Scientist: The target is pleckstrin homology-like domain family A member 2, from a vertebrate. The site consists of several strands and their adjoining loops, and the binder is an antibody Fv.

The target sequence is: MKGPGAASPSEVIREGELEKRSDSLFQLWKKKAVVLSKDSLSLFSPEAGKARGGGGKELRFGSIQKVDCVERTGKYVYFTIVTTDRKEIDFRCPGESCWNASITMALIDFQNKRAIEDFKSPGAR

The starting design is: VH: EVQLVQSGAEVKKPGSSVKVSCKASGYTSRHPLMHWVRQAPGQGLEWIGEINTNNGKANYNQKFKDRATLTVDKSTSTAYMELSSLRSEDTAVYYCARPDDESPPGKNEIIWGQGTLVTVSS VL: DIQMTQSPSSVSASVGDRVTITCKASQGIGDYLAWYQQKPGKSPKLLIYANNNLQSGVPSRFSDSGSGTDFTLTISSLQPEDFATYFCQQMYSAPATFGGGTKVEIK

This is the structural model for those sequences.
């Protein structure tokens, strides 16, 4: 379910589930199957493919500005991915899952690699 | 445990106004929207509007926009719904509702107030 | 406004029966649909939101299906505590709108 016509799919770091705050009127949380790769986070409806027609959404790390401020309750860790076009995507996960840390580390690694490439080859994309 | 406690039943005359309160206890304001819904006797549910309890901004069902006013008093954690120019068809149970951010992982819960019966009769 | 047409308006059924309730939206709403249960004198209780988001304590005999405009709530084996009125609600766009309800009664 990785993007078509792009570079080869990057290495998968982690798979599992997150909850994403929906755009619904009551902003209810929806379960999402997730695949974390070296350069992206892909989101799928876990069982909607049977009823809703599947498909996924890919958040490429090149389009992510930051993973913001984590709030921890007794049950959940909350985090927000802010995109370069200033959209905010709210997530939560069970506190023991450490999804926020996994995504943050992957994003930092990606950004560091791009910074190194930019330093070695100024002006190259 | 998060609870929403509403003010008591009211009997009103046509043309008057009613103000229903909804006091929240035992929760954080992570999920800032409070919704108001009504249910006429033996009928379905009808959405009146929502208010952001952090900044006081409200969005209304167009049907009620000229008569409904949603407000919040953050110091008391209380939301209010005022409906003016009451008619007999406004007789209903009025509910406040909001999502519960303390639900178990993978679950959604909506916390509802107990309801406030407003009866409009001459 | 998005109209929600719910059918049937009532069902007379016995314990153990399979009950199916349908809800049709006047335009596409994706999966932004919720099902509620309401017993007399009580507040509505959310059962299912957006497929497979069962609420705390809701038994697995409740399921939903559908997308776009046509949605179904199924109770696979009716239990005594399931006699109630059920409503659908679209959460896609304001104003939120509800189906007219289905009263599930003991036969």
């Amino acid at each position: 379910m990785k993007g078509p016509g792009a570079a080869s799919p990057s290495e998968v770091i982690r798979e599992g589930e997150l909850e994403k705050r929906s755009d619904s009127l009551f902003q209810l949380w929806k379960k999402k199957a997730v695949v974390l790769s070296k350069d992206s986070l892909s989101l799928f409806s876990p069982e909607a493919g049977k009823a809703r027609g599947g498909g996924g959404k890919e958040l490429r790390f090149g389009s992510i500005q930051k993973v913001d401020c984590v709030e921890r309750t007794g049950k959940y860790v909350y985090f927000t991915i802010v995109t370069t076009d200033r959209k905010e995507i709210d997530f939560r996960c069970p506190g023991e899952s450490c999804w926020n840390a996994s995504i943050t580390m992957a994003l930092i690694d990606f950004q560091n690699k791009r910074a190194i490439e930019d330093f070695k080859s100024p002006g190259a994309r | 445990e998060v609870q929403l406690v509403q003010s008591g039943a009211e009997v009103k005359k046509p043309g008057s106004s009613v103000k229903v309160s909804c006091k929240a206890s035992g929760y954080t304001s992570r999920h800032p929207l409070m919704h108001w819904v009504r249910q006429a006797p033996g009928q379905g549910l009808e959405w009146i509007g929502e208010i952001n309890t952090n900044n006081g901004k409200a969005n209304y069902n167009q049907k009620f926009k000229d008569r409904a006013t949603l407000t919040v008093d953050k110091s008391t954690s209380t939301a209010y719904m005022e409906l003016s120019s009451l008619r007999s068809e406004d007789t209903a149970v009025y509910y406040c509702a909001r999502p519960d951010d303390e639900s178990p992982p993978g679950k959604n819960e909506i916390i509802w107030g107990q309801g406030t019966l407003v009866t409009v009769s001459s | 406004d998005i109209q929600m047409t719910q059918s049937p308006s009532s069902v007379s059924a016995s314990v153990g029966d399979r009950v199916t309730i349908t809800c049709k939206a006047s335009q596409g709403i994706g999966d932004y649909l919720a099902w509620y249960q309401q017993k007399p004198g009580k507040s509505p209780k959310l059962l299912i939101y957006a497929n497979n988001n069962l609420q705390s304590g809701v038994p697995s005999r409740f399921s939903d299906s559908g997308s776009g405009t046509d949605f179904t709530l199924t109770i696979s084996s009716l239990q005594p505590e399931d006699f109630a009125t059920y409503f659908c609600q679209q959460m896609y766009s304001a104003p939120a709108t509800f189906g007219g309800g289905t009263k599930v009664e003991i036969k």

Colleague: Every structure and binding outcome here is computed, not measured. Numbering runs sequentially along each chain, without an antibody scheme. Binder residues carry VH or VL, and all others belong to the target.

Scientist: What happens with VL D31G/Y49R?

Colleague: Predicted affinity is lower than for the starting design. Originally, VL D31 in CDR-L1 forms a salt bridge with target K30, while framework residue VL Y49 hydrogen-bonds to S24 and lies against L28 and K30. The variant cannot be placed reliably, so its contacts are unknown. Removing an acid and adding a positive charge near a lysine is plausibly unfavorable.

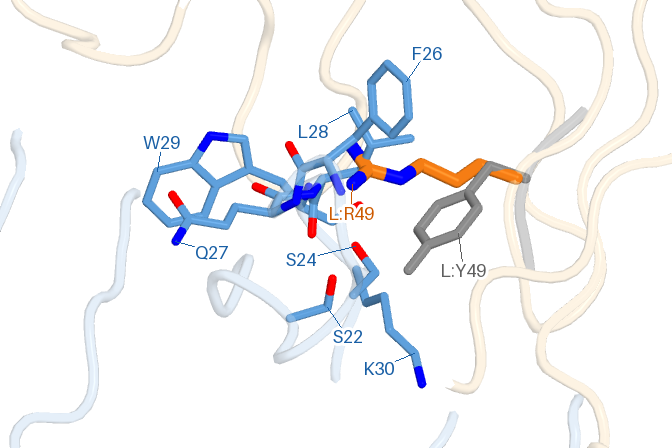
VL Y49R is overlaid on the earlier pose near target S24, L28 and K30, with the old side chain gray, the new one orange and target residues blue. These views use one predicted model apiece and draw its polar contacts as dashes; some don't hold up in repeat predictions, and the text doesn't count them.

Scientist: And VH R30W/G106W?

Colleague: This pair also lowers predicted affinity. VH R30 in CDR-H1 contacts target E71, T73 and Y78 and forms a salt bridge with E71. Tryptophan only rests against E71, while VH W106 in CDR-H3, like the glycine, finds no stable contact. The lost charge pair may matter, although VH D101 gains one with R92.

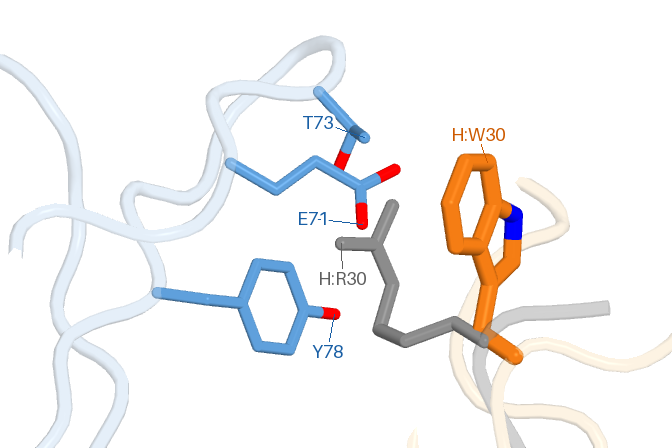
VH R30W is shown beside target E71, T73 and Y78.

Scientist: How does VH H31N with VL S93R fare?

Colleague: Predicted affinity is much higher, making this the running best. In CDR-H1, VH N31 keeps the histidine's hydrogen bond to the target F26 backbone but gives up contacts with R21 and Q27. In CDR-L3, VL R93 only grazes L25, as serine did. Meanwhile, VH D101 gains contact with W29, VH E102 meets Y78, and VH S103 hydrogen-bonds to R92. A better seated CDR-H3 may explain the gain, but neither substitution can take sole credit.

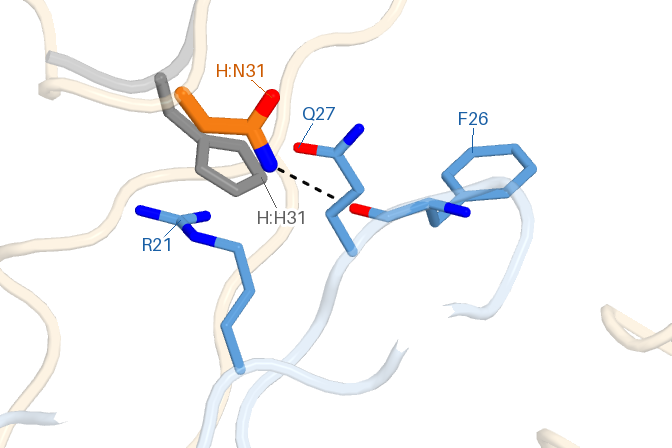
VH H31N appears with target R21, F26 and Q27.

Scientist: What does adding VL Y32D do?

Colleague: It gives higher predicted affinity and is carried forward. The CDR-L1 tyrosine lay against target S24 and K30. Aspartate keeps the S24 contact and forms a salt bridge with K30, which also gains contact with VL A50. With VL D31 next door, two acids now meet this lysine, so charge complementarity is the likely reason.

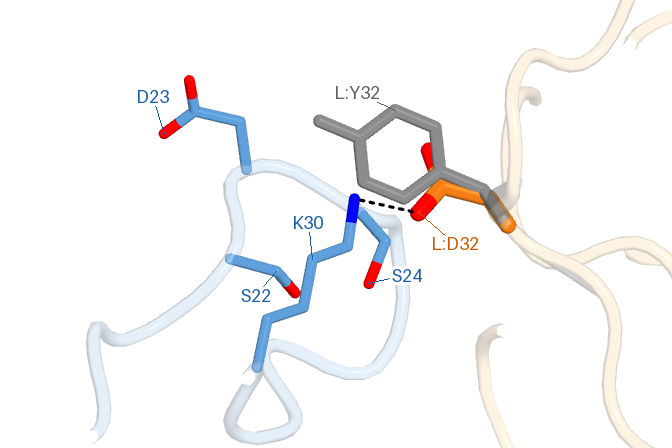
VL Y32D is drawn with target S22, D23, S24 and K30.

Scientist: What about VH N31S with VL A96V?

Colleague: Against the new running best, predicted affinity is much lower. VH S31 loses the hydrogen bond to the target F26 backbone, perhaps because serine is too short. In CDR-L3, VL V96 presses on L25 and F26, which alanine hardly reached, yet VH P99 and VL Q89 lose contact with F26. Either substitution could disturb the fit around that ring.

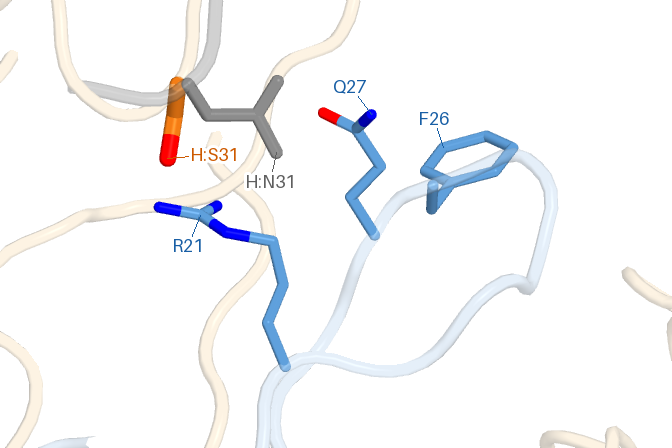
VH N31S is shown near target R21, F26 and Q27.

Scientist: And VH S103A with VL N51A?

Colleague: Predicted affinity is essentially unchanged, so the running best stays. VH A103 retains the backbone hydrogen bond to target Y76 but loses serine's bond to R92. In CDR-L2, VL A51 trades a faint contact with R52 for packing against K30. Either the serine hydroxyl contributes little or the two changes offset each other.

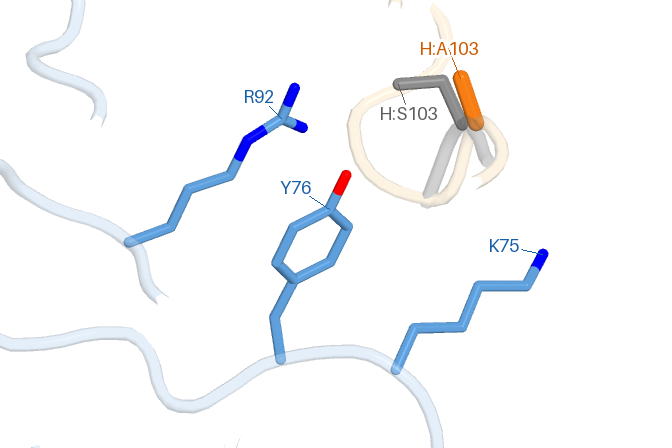
VH S103A appears beside target K75, Y76 and R92.

Scientist: What comes of VH N108D with VL D32K?

Colleague: The result is much lower predicted affinity. VH N108 in CDR-H3 sat against target L28 and W29 and hydrogen-bonded to the W29 backbone. Aspartate, whose side chain lacks the amide's hydrogen-bond donor, merely brushes W29. VL K32 still touches S24 but loses the K30 salt bridge. Both losses probably count, and other CDR-H3 bonds to Y76 and R92 disappear too.

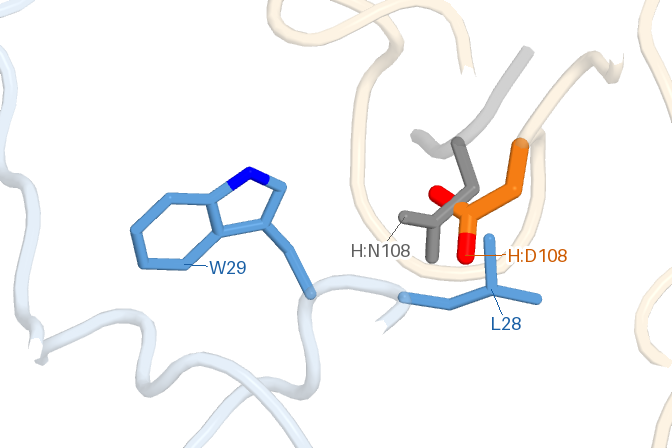
VH N108D is drawn with target L28 and W29.

Scientist: How does VL R93L do alone?

Colleague: Predicted affinity stays about level, and arginine is retained. Both side chains only skim target L25, so this position seems not to need a positive charge. That hints that VH H31N mattered more in the earlier pair, without proving it.

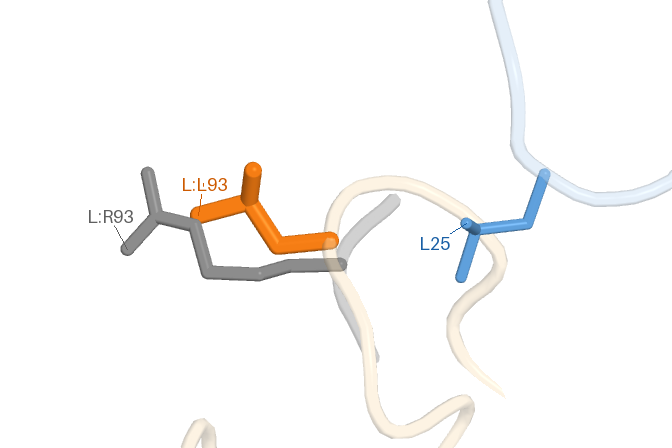
VL R93L is shown next to target L25.

Scientist: What about VH G106W with VL Q89L?

Colleague: Predicted affinity comes out far lower. VH W106 lies against target T73, K75 and Y76, whereas glycine made only glancing contacts. However, VH D101 and VH E102 lose hydrogen bonds to Y78 and T73, respectively, and VL L89 in CDR-L3 gives up most of glutamine's contact with F26. The added bulk may unsettle CDR-H3, though looser packing at F26 could matter as much.

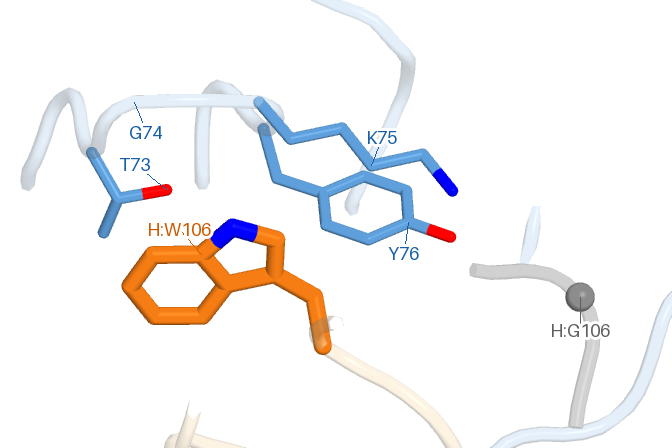
VH G106W appears near target T73, K75 and Y76, with the old binder overlaid on the new pose.

Scientist: And VH S103P with VL Y49D?

Colleague: This variant has much lower predicted affinity. VL Y49 hydrogen-bonded to target S22 and S24 and covered L28 and K30, but aspartate scarcely reaches L28. VH P103 loses the Y76 bond, instead contacting W29 and R92 and bonding to R92 through its backbone. VH D101 also loses its R21 salt bridge and W29 hydrogen bond. A short acid seems a poor replacement for the tyrosine, but proline may share the blame.

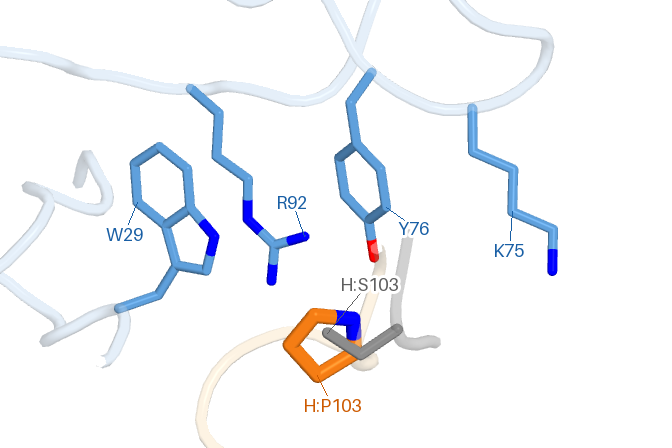
VH S103P is drawn among target W29, K75, Y76 and R92.

Scientist: What if VH S103P comes with VL D32Y instead?

Colleague: Predicted affinity is lower than for the running best. Proline makes the same exchange of contacts, and VH D101 again loses its bond to target W29. The restored VL Y32 touches S24 and hydrogen-bonds to D23 but cannot form the K30 salt bridge. That fits the earlier preference for aspartate and leaves proline's own effect uncertain.

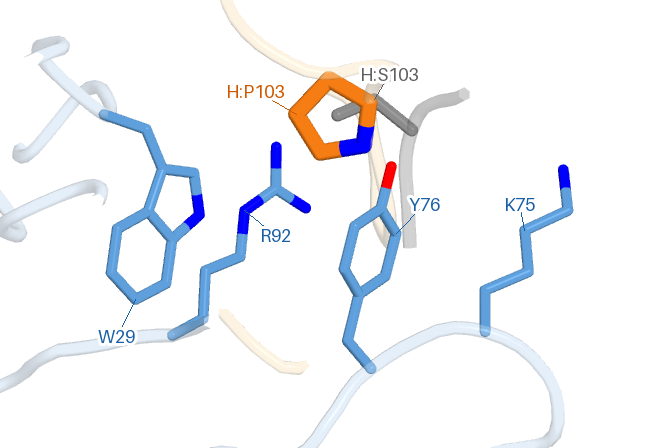
VH S103P is shown in this variant with target W29, K75, Y76 and R92.

Scientist: What does VH R30W do by itself?

Colleague: It makes predicted affinity much lower. Tryptophan preserves contact with target V70, E71 and Y78, and even replaces a like-charge approach to R21 with packing. But the E71 salt bridge becomes a hydrogen bond. Since this substitution is isolated, arginine is clearly preferred, probably for its charge pairing.

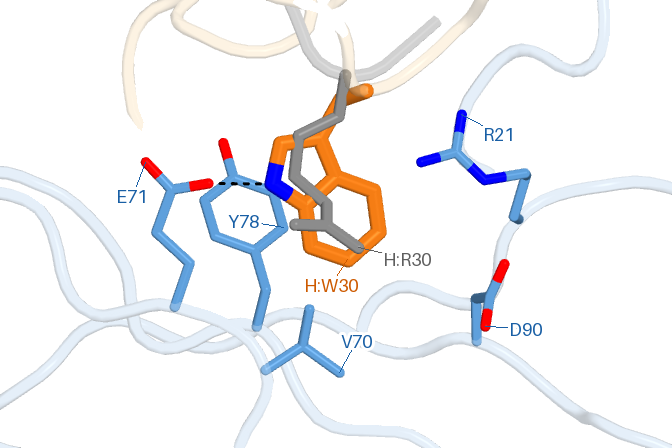
VH R30W appears with target R21, V70, E71 and Y78.

Scientist: How about VL D31E/Y49Q?

Colleague: Lower predicted affinity follows. VL E31 keeps the negative charge, yet makes a backbone hydrogen bond to target K30 in place of the salt bridge. VL Q49 still meets L28 and K30 and bonds to the W29 backbone, but loses the bonds to S22 and S24. Side-chain length and shape appear to matter alongside charge and polarity.

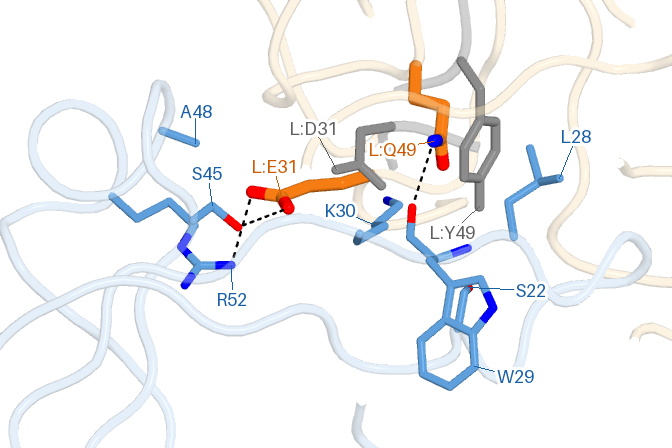
VL D31E/Y49Q is shown near target S22, L28, W29 and K30.

Scientist: And VH N31H with VL M91L?

Colleague: Predicted affinity is far lower. VH H31 bonds to target R21 and the Q27 backbone instead of the F26 backbone. In CDR-L3, VL L91 keeps methionine's backbone bond to L25, but its packing shifts from F26 and L28 to L25 and F26. Branched leucine may fit less well than flexible methionine, though its effect cannot be separated from the return to histidine.

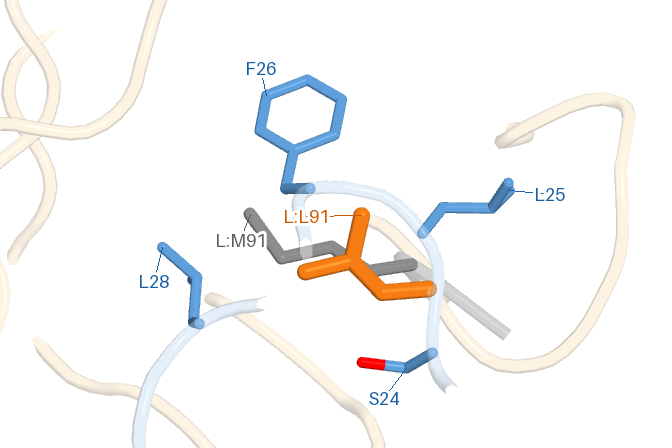
VL M91L is drawn beside target S24, L25, F26 and L28.

Scientist: What happens with VH G106S and VL D31N?

Colleague: Together they give much lower predicted affinity. VL N31 reduces the salt bridge with target K30 to a hydrogen bond. VH S106 makes fuller contact with Y76 than glycine did, but VH E102 loses its bonds to T73 and K75. The missing charge, a less flexible CDR-H3, or both could be responsible.

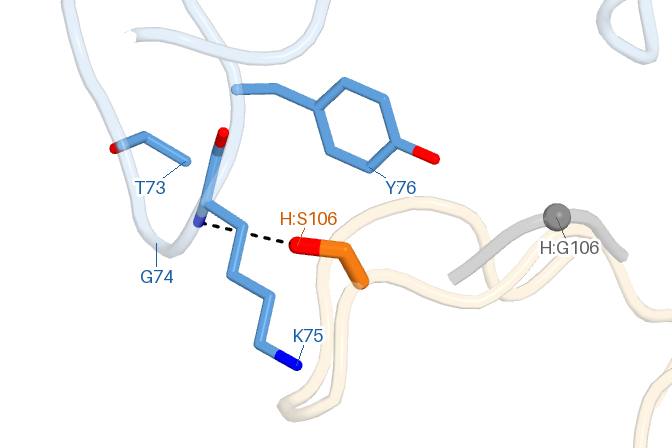
VH G106S appears near target T73, K75 and Y76, with the old binder superimposed on the new pose.

Scientist: Which design is best overall?

Colleague: It is the one carrying VH H31N and VL Y32D/S93R. Its predicted affinity is much higher than the starting design's, and its interface is modelled with moderate confidence.

Its sequence is: VH: EVQLVQSGAEVKKPGSSVKVSCKASGYTSRNPLMHWVRQAPGQGLEWIGEINTNNGKANYNQKFKDRATLTVDKSTSTAYMELSSLRSEDTAVYYCARPDDESPPGKNEIIWGQGTLVTVSS VL: DIQMTQSPSSVSASVGDRVTITCKASQGIGDDLAWYQQKPGKSPKLLIYANNNLQSGVPSRFSDSGSGTDFTLTISSLQPEDFATYFCQQMYRAPATFGGGTKVEIK

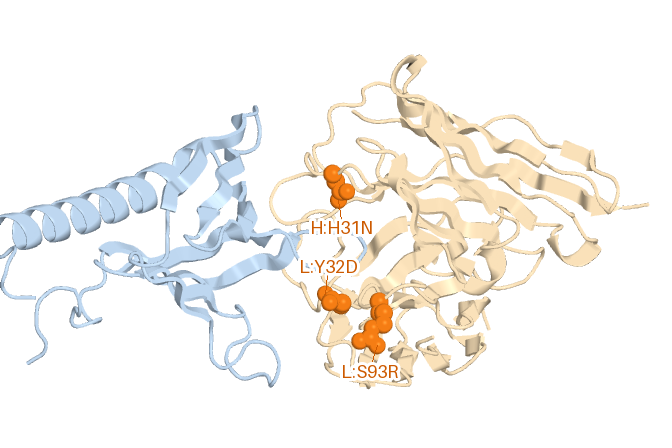
The final complex shows the target in pale blue and the binder in pale orange, with side chains that differ from the start as orange spheres.

Scientist: So what does this target want from a binder?

Colleague: The predictions favor well-placed opposite charges: VH R30 for target E71, and the short acids VL D31 and VL D32 for K30. Single substitutions support VH R30 and VL D32, while the other preferences rest on paired changes and modelled contacts.

Along the target loop from S22 to L28, they favor close packing secured by hydrogen bonds. That means an aromatic ring with a hydroxyl at VL Y49, a flexible hydrophobic chain at VL M91, and amides at VH N31 and VH N108 to meet the backbone of F26 and neighboring W29. VL Q89 and VH I110 help enclose F26. In CDR-H3, acidic VH D101 and VH E102 support a polar network spanning R21, T73, Y78 and R92, which seems best preserved with VH G106 left small.

VL R93 tolerates leucine, and VH S103 may tolerate alanine. The predictions argue against giving up the salt bridges, or adding bulk that gains local packing at the expense of existing hydrogen bonds.